# Edits to a Three-Helix Minibinder against a Glyoxalase/Fosfomycin Resistance/Dioxygenase Domain-Containing Protein

The target was a glyoxalase/fosfomycin resistance/dioxygenase domain-containing protein.

Target sequence: MQLNHYLNFQGQAEQAFNFYKSVFGGEFGMLSRYGDMPAPEGVTLSEADKNLVLHVSLPINEYTVLMASDTNDQFCAPNSVFTQGNNHYISINLEKDEQEKAKQLFDALSVNGQIEMPLEKTFWGALYGAFTDQFGIKWMVNCQLDT

Starting design, a minibinder of 94 residues: SNIDENTPEGKKKLKEIKKLIRKTGRFLFKEFRKALRKGDKERMGELYREYMPAYIYHVEEMVKIMNLKRAKKVFSEVAEEVQKEVKEEDEAAQ

Predicted complex (target, then binder):
Amino acid sequence: MQLNHYLNFQGQAEQAFNFYKSVFGGEFGMLSRYGDMPAPEGVTLSEADKNLVLHVSLPINEYTVLMASDTNDQFCAPNSVFTQGNNHYISINLEKDEQEKAKQLFDALSVNGQIEMPLEKTFWGALYGAFTDQFGIKWMVNCQLDT
Amino acid sequence: SNIDENTPEGKKKLKEIKKLIRKTGRFLFKEFRKALRKGDKERMGELYREYMPAYIYHVEEMVKIMNLKRAKKVFSEVAEEVQKEVKEEDEAAQ
């Protein structure tokens, strides 16, 4: 069994995942748009909706795949609202020999975002920081410093 | 891994993925047609946000045994066949 992050965006999924690819490296496993696949009968998509991301994946390593889709608000009721949450973080955990990578990832992912906790040594012996990135995704970076 | 569509393992896996696409697709397309007849926009939104991404995820399983472009094509062909079959069954059941 494997747990993966499945993110949701309101039209920015491709932009966000191009950004994550530039930081983490690698290639998309898949990028499909609403317009790439057959629409169900009777469904008419606007040109803007056709370009929304239906599914994107970015393998980070052999254990972790980031995935996302865009919301399609064409079918939502007026009172159905996309809401950015504050109760979920993606934690990047790094080994003691990866302190430079921890700094590089923190600095790169937090560009044009909001730093919540600067990347600093903690009382529990880790290099730790937290931020909301430019797309509203919340991250933690935690790097071991000793044994 | 060295799995590809021309090996016995690849052929078996592709057959299993296609069977899953057909089964899941029949359910999903019947739900879309039902929601359309009722004018149920919230159900339509739910089907797109939560079920369509999971359904199309089978393309990633096919990428493990073929390239992305071919996997998308195979998926689209199977999905279109199933959608047509569901439509014909509904119309015949009047």

Structures and outcomes alike were computed, not measured: each complex was a predicted model, judged at its modelled binding interface.

## The middle of helix 2 and the strand around Met30

The first step made one edit, methionine 62 to leucine, in helix 2 of the binder. It was inferior by the score, and the starting design remained the current lead. Met62 had made no consistent contact with the target, and the model with Leu62 gave no placement reliable enough to read. Both side chains are hydrophobic, and the contacts do not explain the loss.

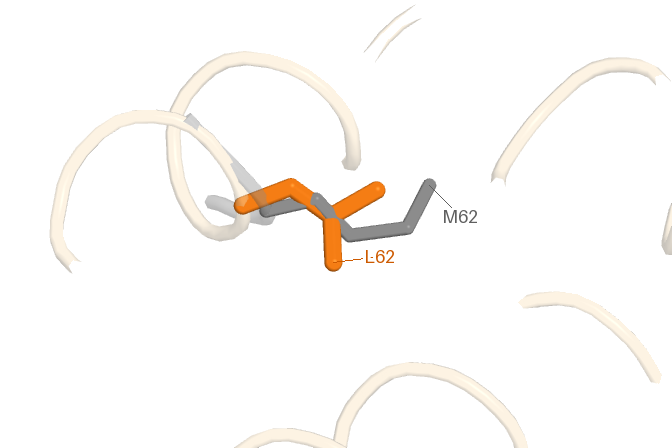
Methionine 62 to leucine, with the old side chain in gray and the new one in orange; no target residue, which would be blue, lies close enough to be drawn. These views use one predicted model apiece and draw its polar contacts as dashes; the discussion ignores those that don't recur across predictions.

The next step changed isoleucine 56 to lysine, also in helix 2. This edit was predicted to be beneficial and was carried forward. Ile56 had rested against the target's Met30, Leu54 and His55, which lie in strands, and against Met37 in a loop. Lys56 kept only His55. The whole binder also shifted in the model: Leu36 gained contact with the target's Glu41, Met44 exchanged Phe75 for Gly42, and Tyr48 reached Met37, while Pro53 lost Leu54 and Tyr57 lost Met67. The benefit may therefore have come from the new placement rather than from the lysine's own contacts, which were fewer.

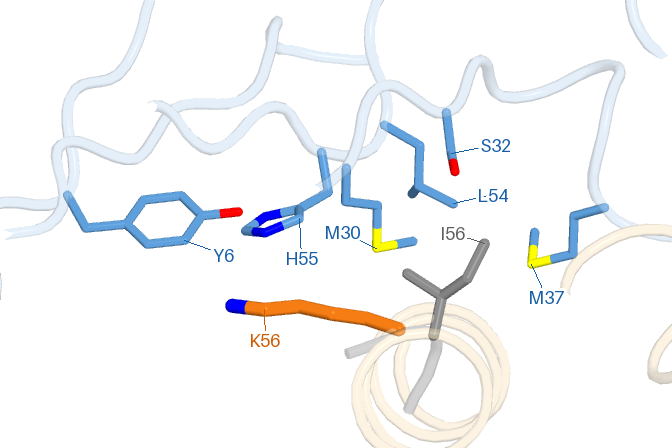
Isoleucine 56 to lysine, shown with the target's Tyr6, Met30, Ser32, Met37, Leu54 and His55.

One turn earlier in the same helix, methionine 52 was changed to lysine. The calculation rated this edit as neutral, and the current lead kept its methionine. Met52 had packed against the target's Tyr34, Met37 and Leu54. Lys52 held on to Tyr34 and Met37, gave up Leu54, and formed a hydrogen bond to Tyr34. A plausible reading is that the polar contact made up for the lost hydrophobic one.

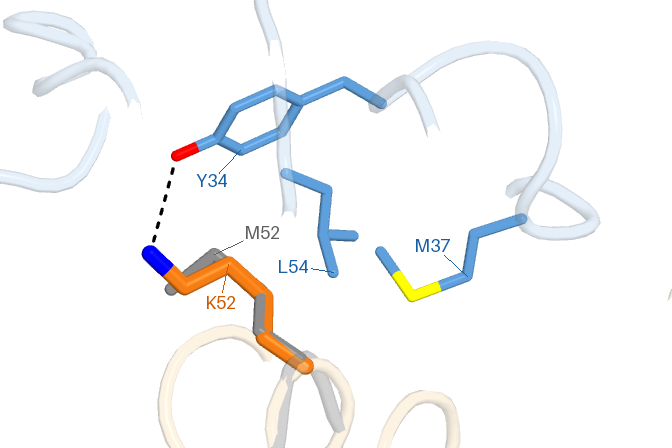
Methionine 52 to lysine, shown with the target's Tyr34, Met37 and Leu54.

## Helix 3 and the Pro38 loop

In helix 3, glutamate 80 was changed to lysine. The score hardly distinguished this edit from the current lead, which stayed as it was. Glu80 had made only marginal contact with Pro38, in a target loop, and Lys80 packed against that proline more firmly. Elsewhere, Tyr51 lost its contact with Pro38, and Gln83 lost a hydrogen bond to the backbone of the target's Glu41. The gain and the losses may simply have offset each other.

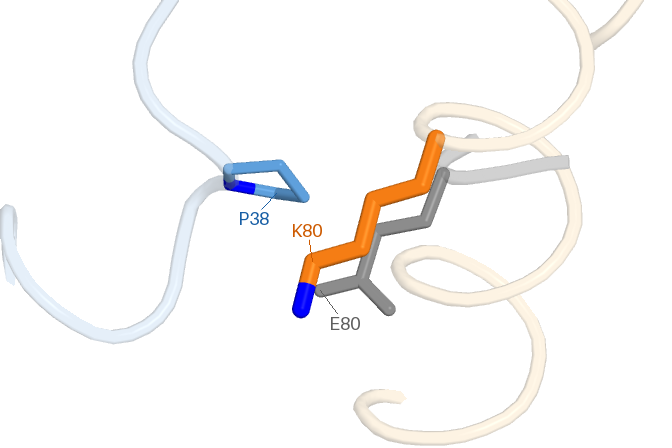
Glutamate 80 to lysine, shown with the target's Pro38.

## Leu36 and the tyrosines of helix 2

The following step joined three edits: leucine 36 to lysine in helix 1, and tyrosine 48 to arginine and tyrosine 55 to glutamate in helix 2. Together they were strongly disfavored by the calculation, and none was kept. In the current lead, Leu36 packed on the target's Glu41 and Gly42. Tyr48 touched Tyr34, Met37, Val43 and Phe75, and Tyr55 touched Asp36, Met37, Pro38 and Leu54. The edited complex had no trustworthy placement, so no new contacts could be read. Three charged groups had replaced side chains resting on a largely hydrophobic surface, a likely cause of the loss, but the step could not show which edit mattered most.

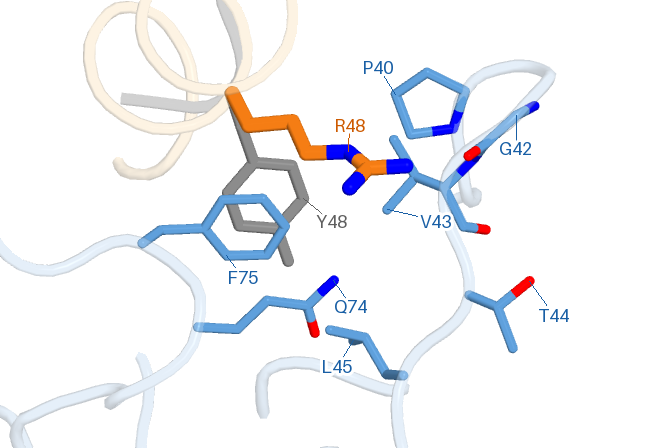
Tyrosine 48 to arginine, laid onto the earlier design's pose, with the target's Pro40, Gly42, Val43, Thr44, Leu45, Gln74 and Phe75.

Tyrosine 55 was then changed to leucine on its own. This edit underperformed in silico by a large margin, and Tyr55 was retained. The tyrosine's contacts with Asp36, Met37, Pro38 and Leu54 had no readable counterpart in the leucine model. Because leucine is also hydrophobic, greasiness alone was apparently not enough here; the larger aromatic ring of tyrosine probably mattered.

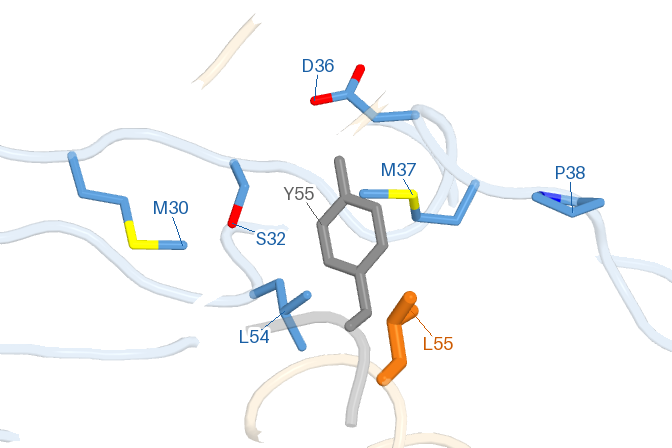
Tyrosine 55 to leucine, shown with the target's Met30, Ser32, Asp36, Met37, Pro38 and Leu54.

## Where helices 2 and 3 meet the target

Three edits came together next: glutamate 60 to valine in helix 2, and leucine 68 to valine and phenylalanine 75 to leucine in helix 3. The combination was far inferior by the score, and the current lead was unchanged. Glu60 had packed on the target's Met30 and formed a hydrogen bond to His55, Leu68 had packed on Met30 and Leu31, and Phe75 had rested on Pro38. No reliable placement emerged for the edited complex. All three new side chains were smaller, and valine could not replace the glutamate's hydrogen bond, so lost contact is a reasonable inference, though it cannot be assigned to a single position.

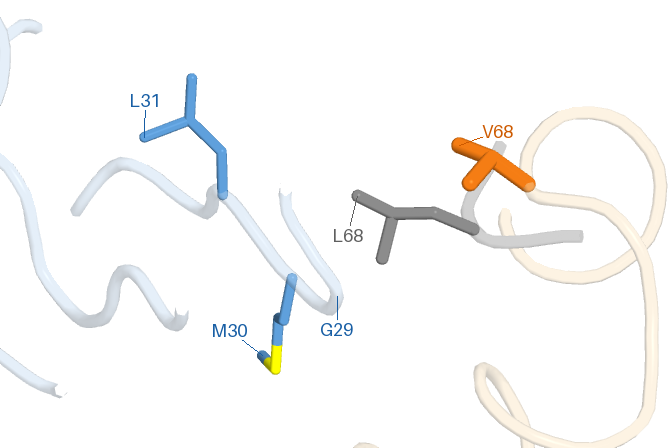
Leucine 68 to valine, laid onto the earlier design's pose, with the target's Gly29, Met30 and Leu31.

The next step returned to helix 2 with tyrosine 48 to phenylalanine. Small as the edit was, it was predicted to be strongly deleterious, and Tyr48 stayed. The two side chains differ only by a hydroxyl group. The tyrosine had packed on Tyr34, Met37, Val43 and Phe75 of the target, with no hydrogen bond listed, and the phenylalanine model had no dependable placement. The contacts therefore do not explain why the hydroxyl should matter so much.

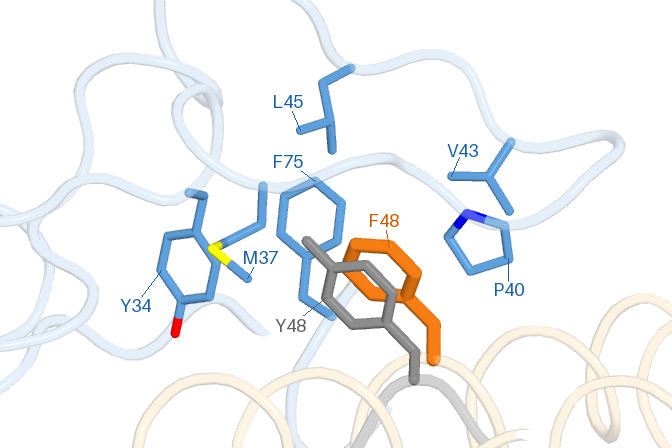
Tyrosine 48 to phenylalanine, shown with the target's Tyr34, Met37, Pro40, Val43, Leu45 and Phe75.

A further set of three edits followed: leucine 36 to asparagine in helix 1, with methionine 44 to glutamine and tyrosine 51 to arginine in helix 2. As a group they fell far behind the current lead, which was not altered. Asn36 exchanged packing on Glu41 and Gly42 for a hydrogen bond to the backbone of Glu41. Gln44 lost Met44's contact with Gly42. Arg51 preserved the tyrosine's hydrogen bond to the backbone of Pro38 and its packing on Met37, but no longer packed on Pro38 or Pro40. Met52 also lost Met37 and Leu54, and Ala79 lost Pro38. The set as a whole gave up hydrophobic packing, which may account for the result; the share of each edit is unknown.

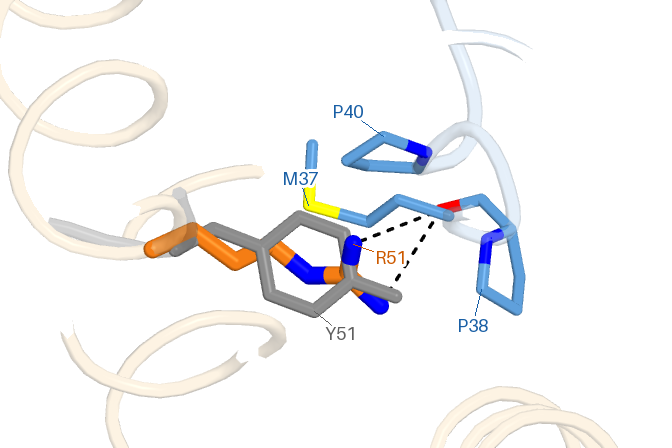
Tyrosine 51 to arginine, shown with the target's Met37, Pro38 and Pro40.

## The end of helix 2 beside Gly29

Toward the end of helix 2, valine 63 was changed to glutamine. The edit was favored by the calculation and joined lysine 56 in the current lead. Val63 had made only fleeting contact with the target's Gly29, a strand residue. Gln63 formed a hydrogen bond to the backbone of that glycine. Glycine offers no side chain to pack against, so a polar group able to reach its backbone was probably the better match.

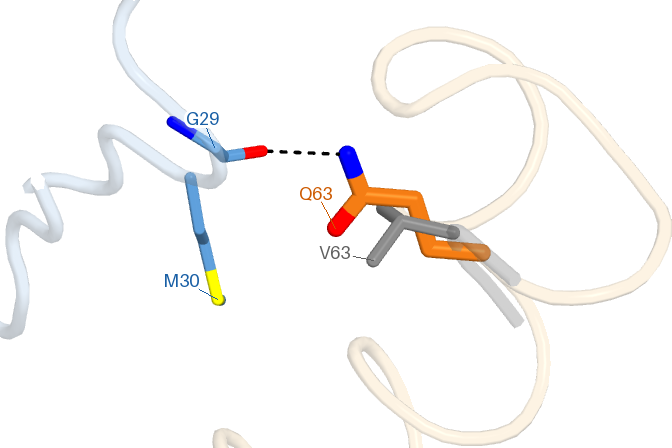
Valine 63 to glutamine, shown with the target's Gly29 and Met30.

## The tyrosine and methionine row of helix 2

Tyrosine 51 was next changed to phenylalanine. This version was inferior by the score, and the tyrosine was kept. Phe51 still packed on the target's Met37 and Pro40, but the contact with Pro38 and the hydrogen bond to its backbone were both gone. Tyr55 picked up a contact with Pro38, evidently without making good the loss. The missing hydroxyl, and with it the hydrogen bond, is the likeliest reason.

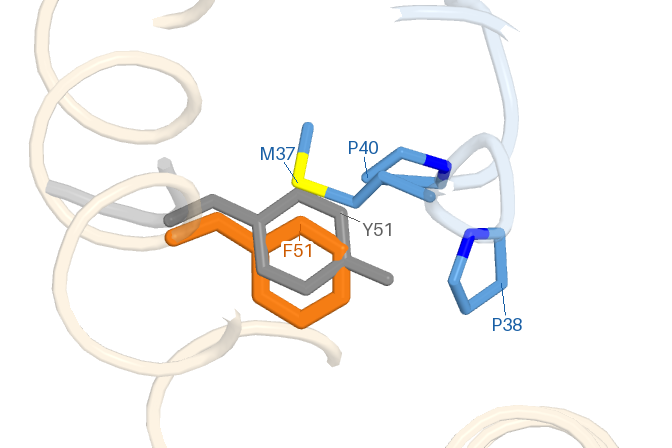
Tyrosine 51 to phenylalanine, shown with the target's Met37, Pro38 and Pro40.

Another three edits were then made in helix 2: methionine 44 to glutamate, methionine 52 to tryptophan and valine 59 to phenylalanine. They were predicted to be heavily deleterious in combination, and the current lead stood. Glu44 lost the contact with Gly42. Trp52 kept Tyr34 and Met37, left Leu54, and reached Ala39, Leu45 and Phe75. Phe59 left Met30 for Ser32, Asp36 and Met37. Around them, Arg49 gained Gln74, Lys56 gained a hydrogen bond to Tyr6, and Glu60 gained His55, whereas Leu36 lost both Glu41 and Gly42, and Tyr48 lost Tyr34. Extra contacts from two bulky aromatic groups did not rescue the design, perhaps because their size disturbed established packing; the edits cannot be judged separately.

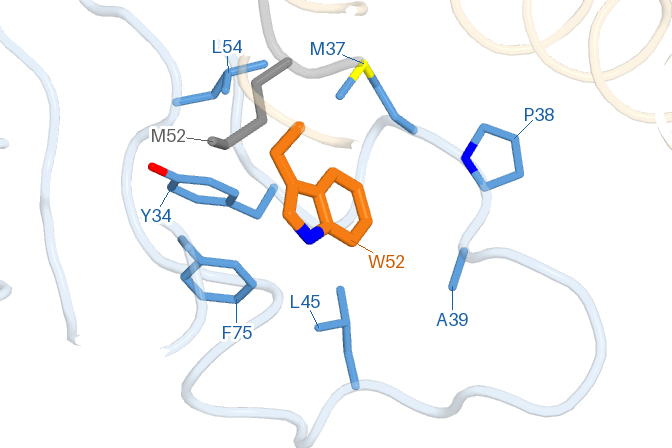
Methionine 52 to tryptophan, shown with the target's Tyr34, Met37, Pro38, Ala39, Leu45, Leu54 and Phe75.

Methionine 52 to lysine was tried again, now in the presence of Gln63. Once more it matched the current lead by the score, and methionine remained. Lys52 formed a hydrogen bond to Tyr34 and packed on it, but lost Met37 and Leu54, and Tyr48 lost Pro40. As before, a polar contact seems to have balanced the hydrophobic ones given up.

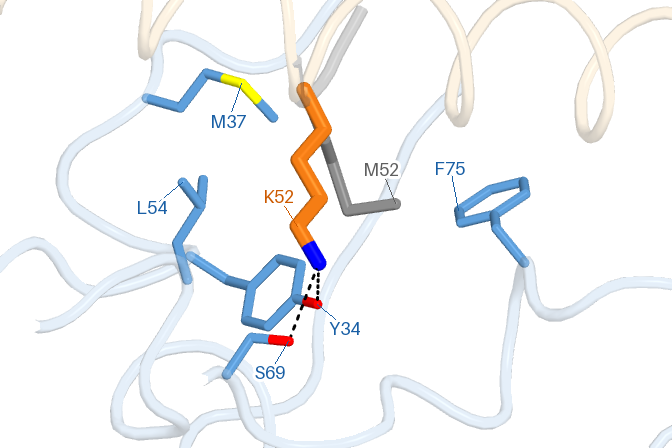
Methionine 52 to lysine, shown with the target's Tyr34, Met37, Leu54, Ser69 and Phe75.

## Helices 2 and 3 edited together

The next step combined methionine 52 to lysine, lysine 56 back to isoleucine, and glutamate 80 to lysine. The trio outperformed the current lead in silico, and all three edits were carried forward. Lys52 now made hydrogen bonds to Ser69 and to the backbone of Leu54, and packed on Leu54. Ile56 touched the target's Met30, Leu54 and His55, where Lys56 had reached only His55. Residue 80 made no steady contact before or after. Leu68 gained Leu31, while Arg49 lost Cys76, Tyr55 lost Asp36, and Gln83 lost its hydrogen bond to the backbone of Glu41. Since the edits at 52 and 80 had been neutral alone, the benefit may have depended on the restored isoleucine or on the combination, but no step isolated it.

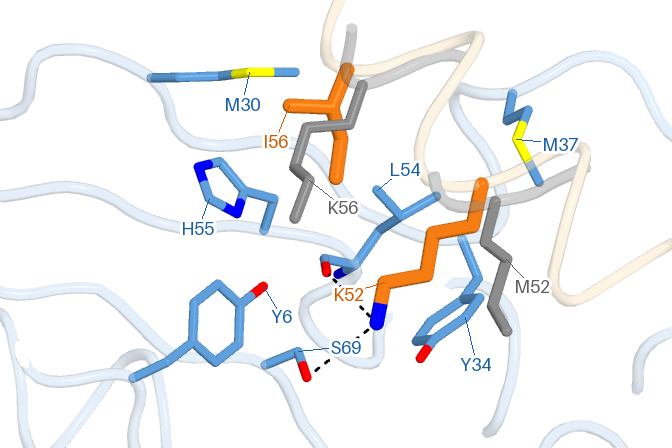
Methionine 52 to lysine and lysine 56 to isoleucine, shown with the target's Tyr6, Met30, Tyr34, Met37, Leu54, His55 and Ser69.

## The remaining faces of helix 2

Near the start of helix 2, methionine 44 was changed to histidine. The edit was predicted to be neutral, and the current lead kept methionine. His44 still packed on the target's Gly42 and added a hydrogen bond to the backbone of Glu41. That extra polar contact brought no visible advantage, and the contacts do not say why.

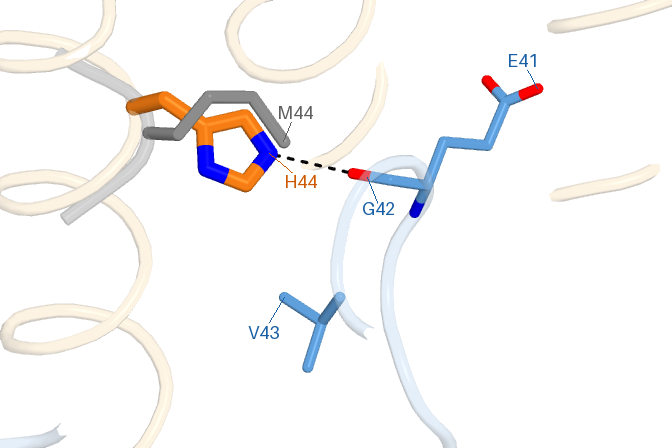
Methionine 44 to histidine, shown with the target's Glu41, Gly42 and Val43.

Histidine 58 was changed to phenylalanine in the following step. The score stayed about level, so the histidine was left in place. Neither side chain made steady contact with the target, which fits the small effect. The only change noted was the loss of Leu68's contact with Leu31.

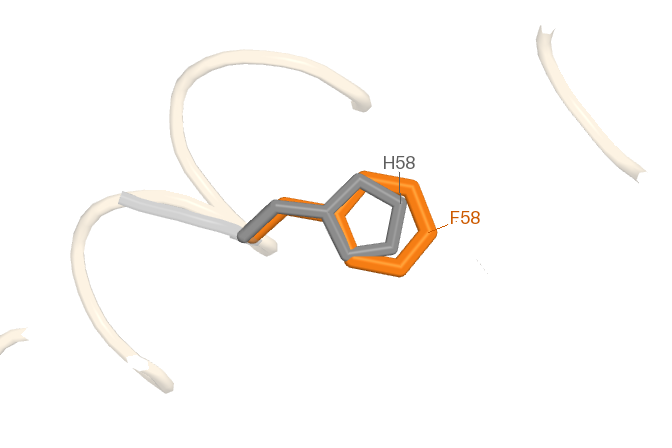
Histidine 58 to phenylalanine; no target residue lies close enough to be drawn.

Glutamate 60 was then changed to arginine. This edit was very strongly disfavored by the calculation, and the glutamate was retained. In the current lead Glu60 packed on the target's Met30; the arginine model had no placement that could be trusted. The edit reversed the charge and lengthened the side chain, either of which may have been poorly accommodated, but a single contact with Met30 does not explain so large a loss.

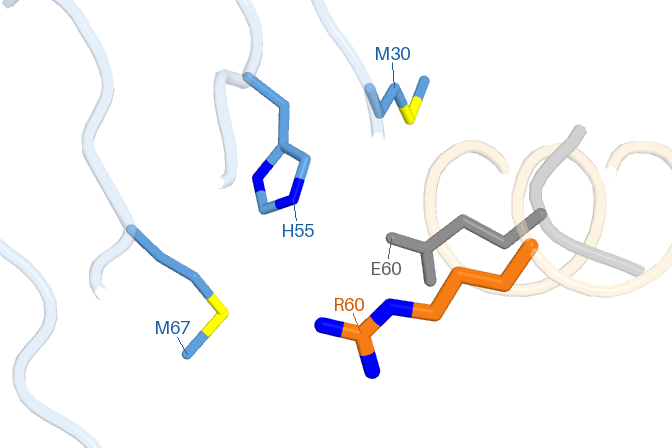
Glutamate 60 to arginine, laid onto the earlier design's pose, with the target's Met30, His55 and Met67.

Arginine 49 was changed to aspartate. By the score this was no real change, and arginine stayed in the lead. Arg49 had only grazed Phe75, Cys76 and Ala77 of the target, and Asp49 made no steady contact. Lys52 gained Tyr34 and Met37 but lost its hydrogen bond to Ser69, and Leu68 lost Leu31. With so little contact at position 49 to begin with, a reversal of charge there probably had little to disturb.

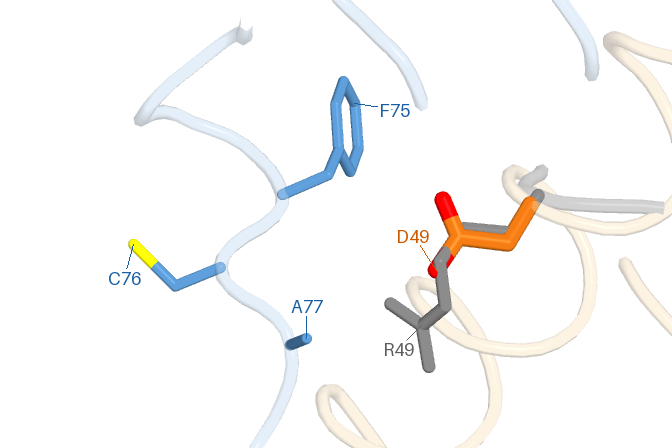
Arginine 49 to aspartate, shown with the target's Phe75, Cys76 and Ala77.

## The resulting design

The best design overall was the one from the combined step at positions 52, 56 and 80. It differed from the starting design by Lys52, Gln63 and Lys80, with Ile56 restored, and was far superior to it by the score.

Best design: SNIDENTPEGKKKLKEIKKLIRKTGRFLFKEFRKALRKGDKERMGELYREYKPAYIYHVEEMQKIMNLKRAKKVFSEVAKEVQKEVKEEDEAAQ

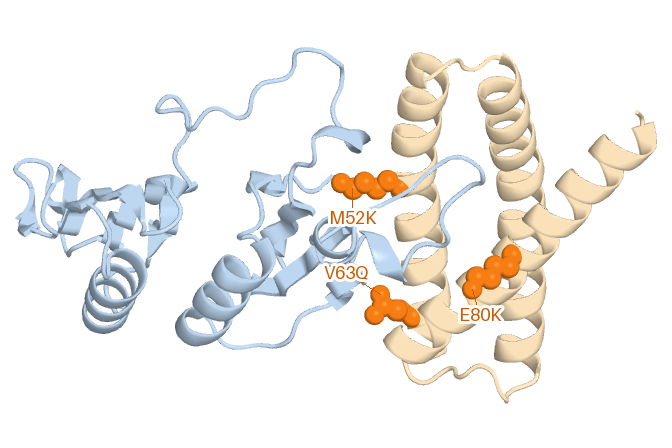
The whole final complex, with the target in pale blue, the binder in pale orange, and the side chains that differ from the starting design as orange spheres.

## What this target wants from a binder

The predictions favored an aromatic row on helix 2 facing the target's Tyr34, Met37 to Pro40 loop and Phe75. Tyrosine was the best choice tested at 48, 51 and 55. Phenylalanine was costly at 48 and, less severely, at 51, where a hydrogen bond to the backbone of Pro38 was lost; leucine was very costly at 55.

Next to the strands, Gln63 suited the exposed backbone of Gly29, and Glu60 was best left acidic: arginine failed badly alone, and valine failed within a group. Position 52 accepted methionine or lysine. Position 56 was less settled, since lysine helped early and isoleucine returned in a successful combination.

Leu36, Leu68 and Phe75 of the binder supplied hydrophobic contacts that seem worth keeping, although their replacements were tested only in groups. Two salt bridges, from Arg33 to the target's Glu41 and from Lys72 to its Asp36, were present in the best model but never tested by edits.

Positions 49, 58 and 80 tolerated change, as did 44 when histidine was used. Met62 was better left alone, for reasons the contacts do not reveal. On balance, the predictions favor keeping the tyrosines and the acid at 60, adding polar groups where they can reach target backbone, and avoiding charged side chains in place of the aromatic row.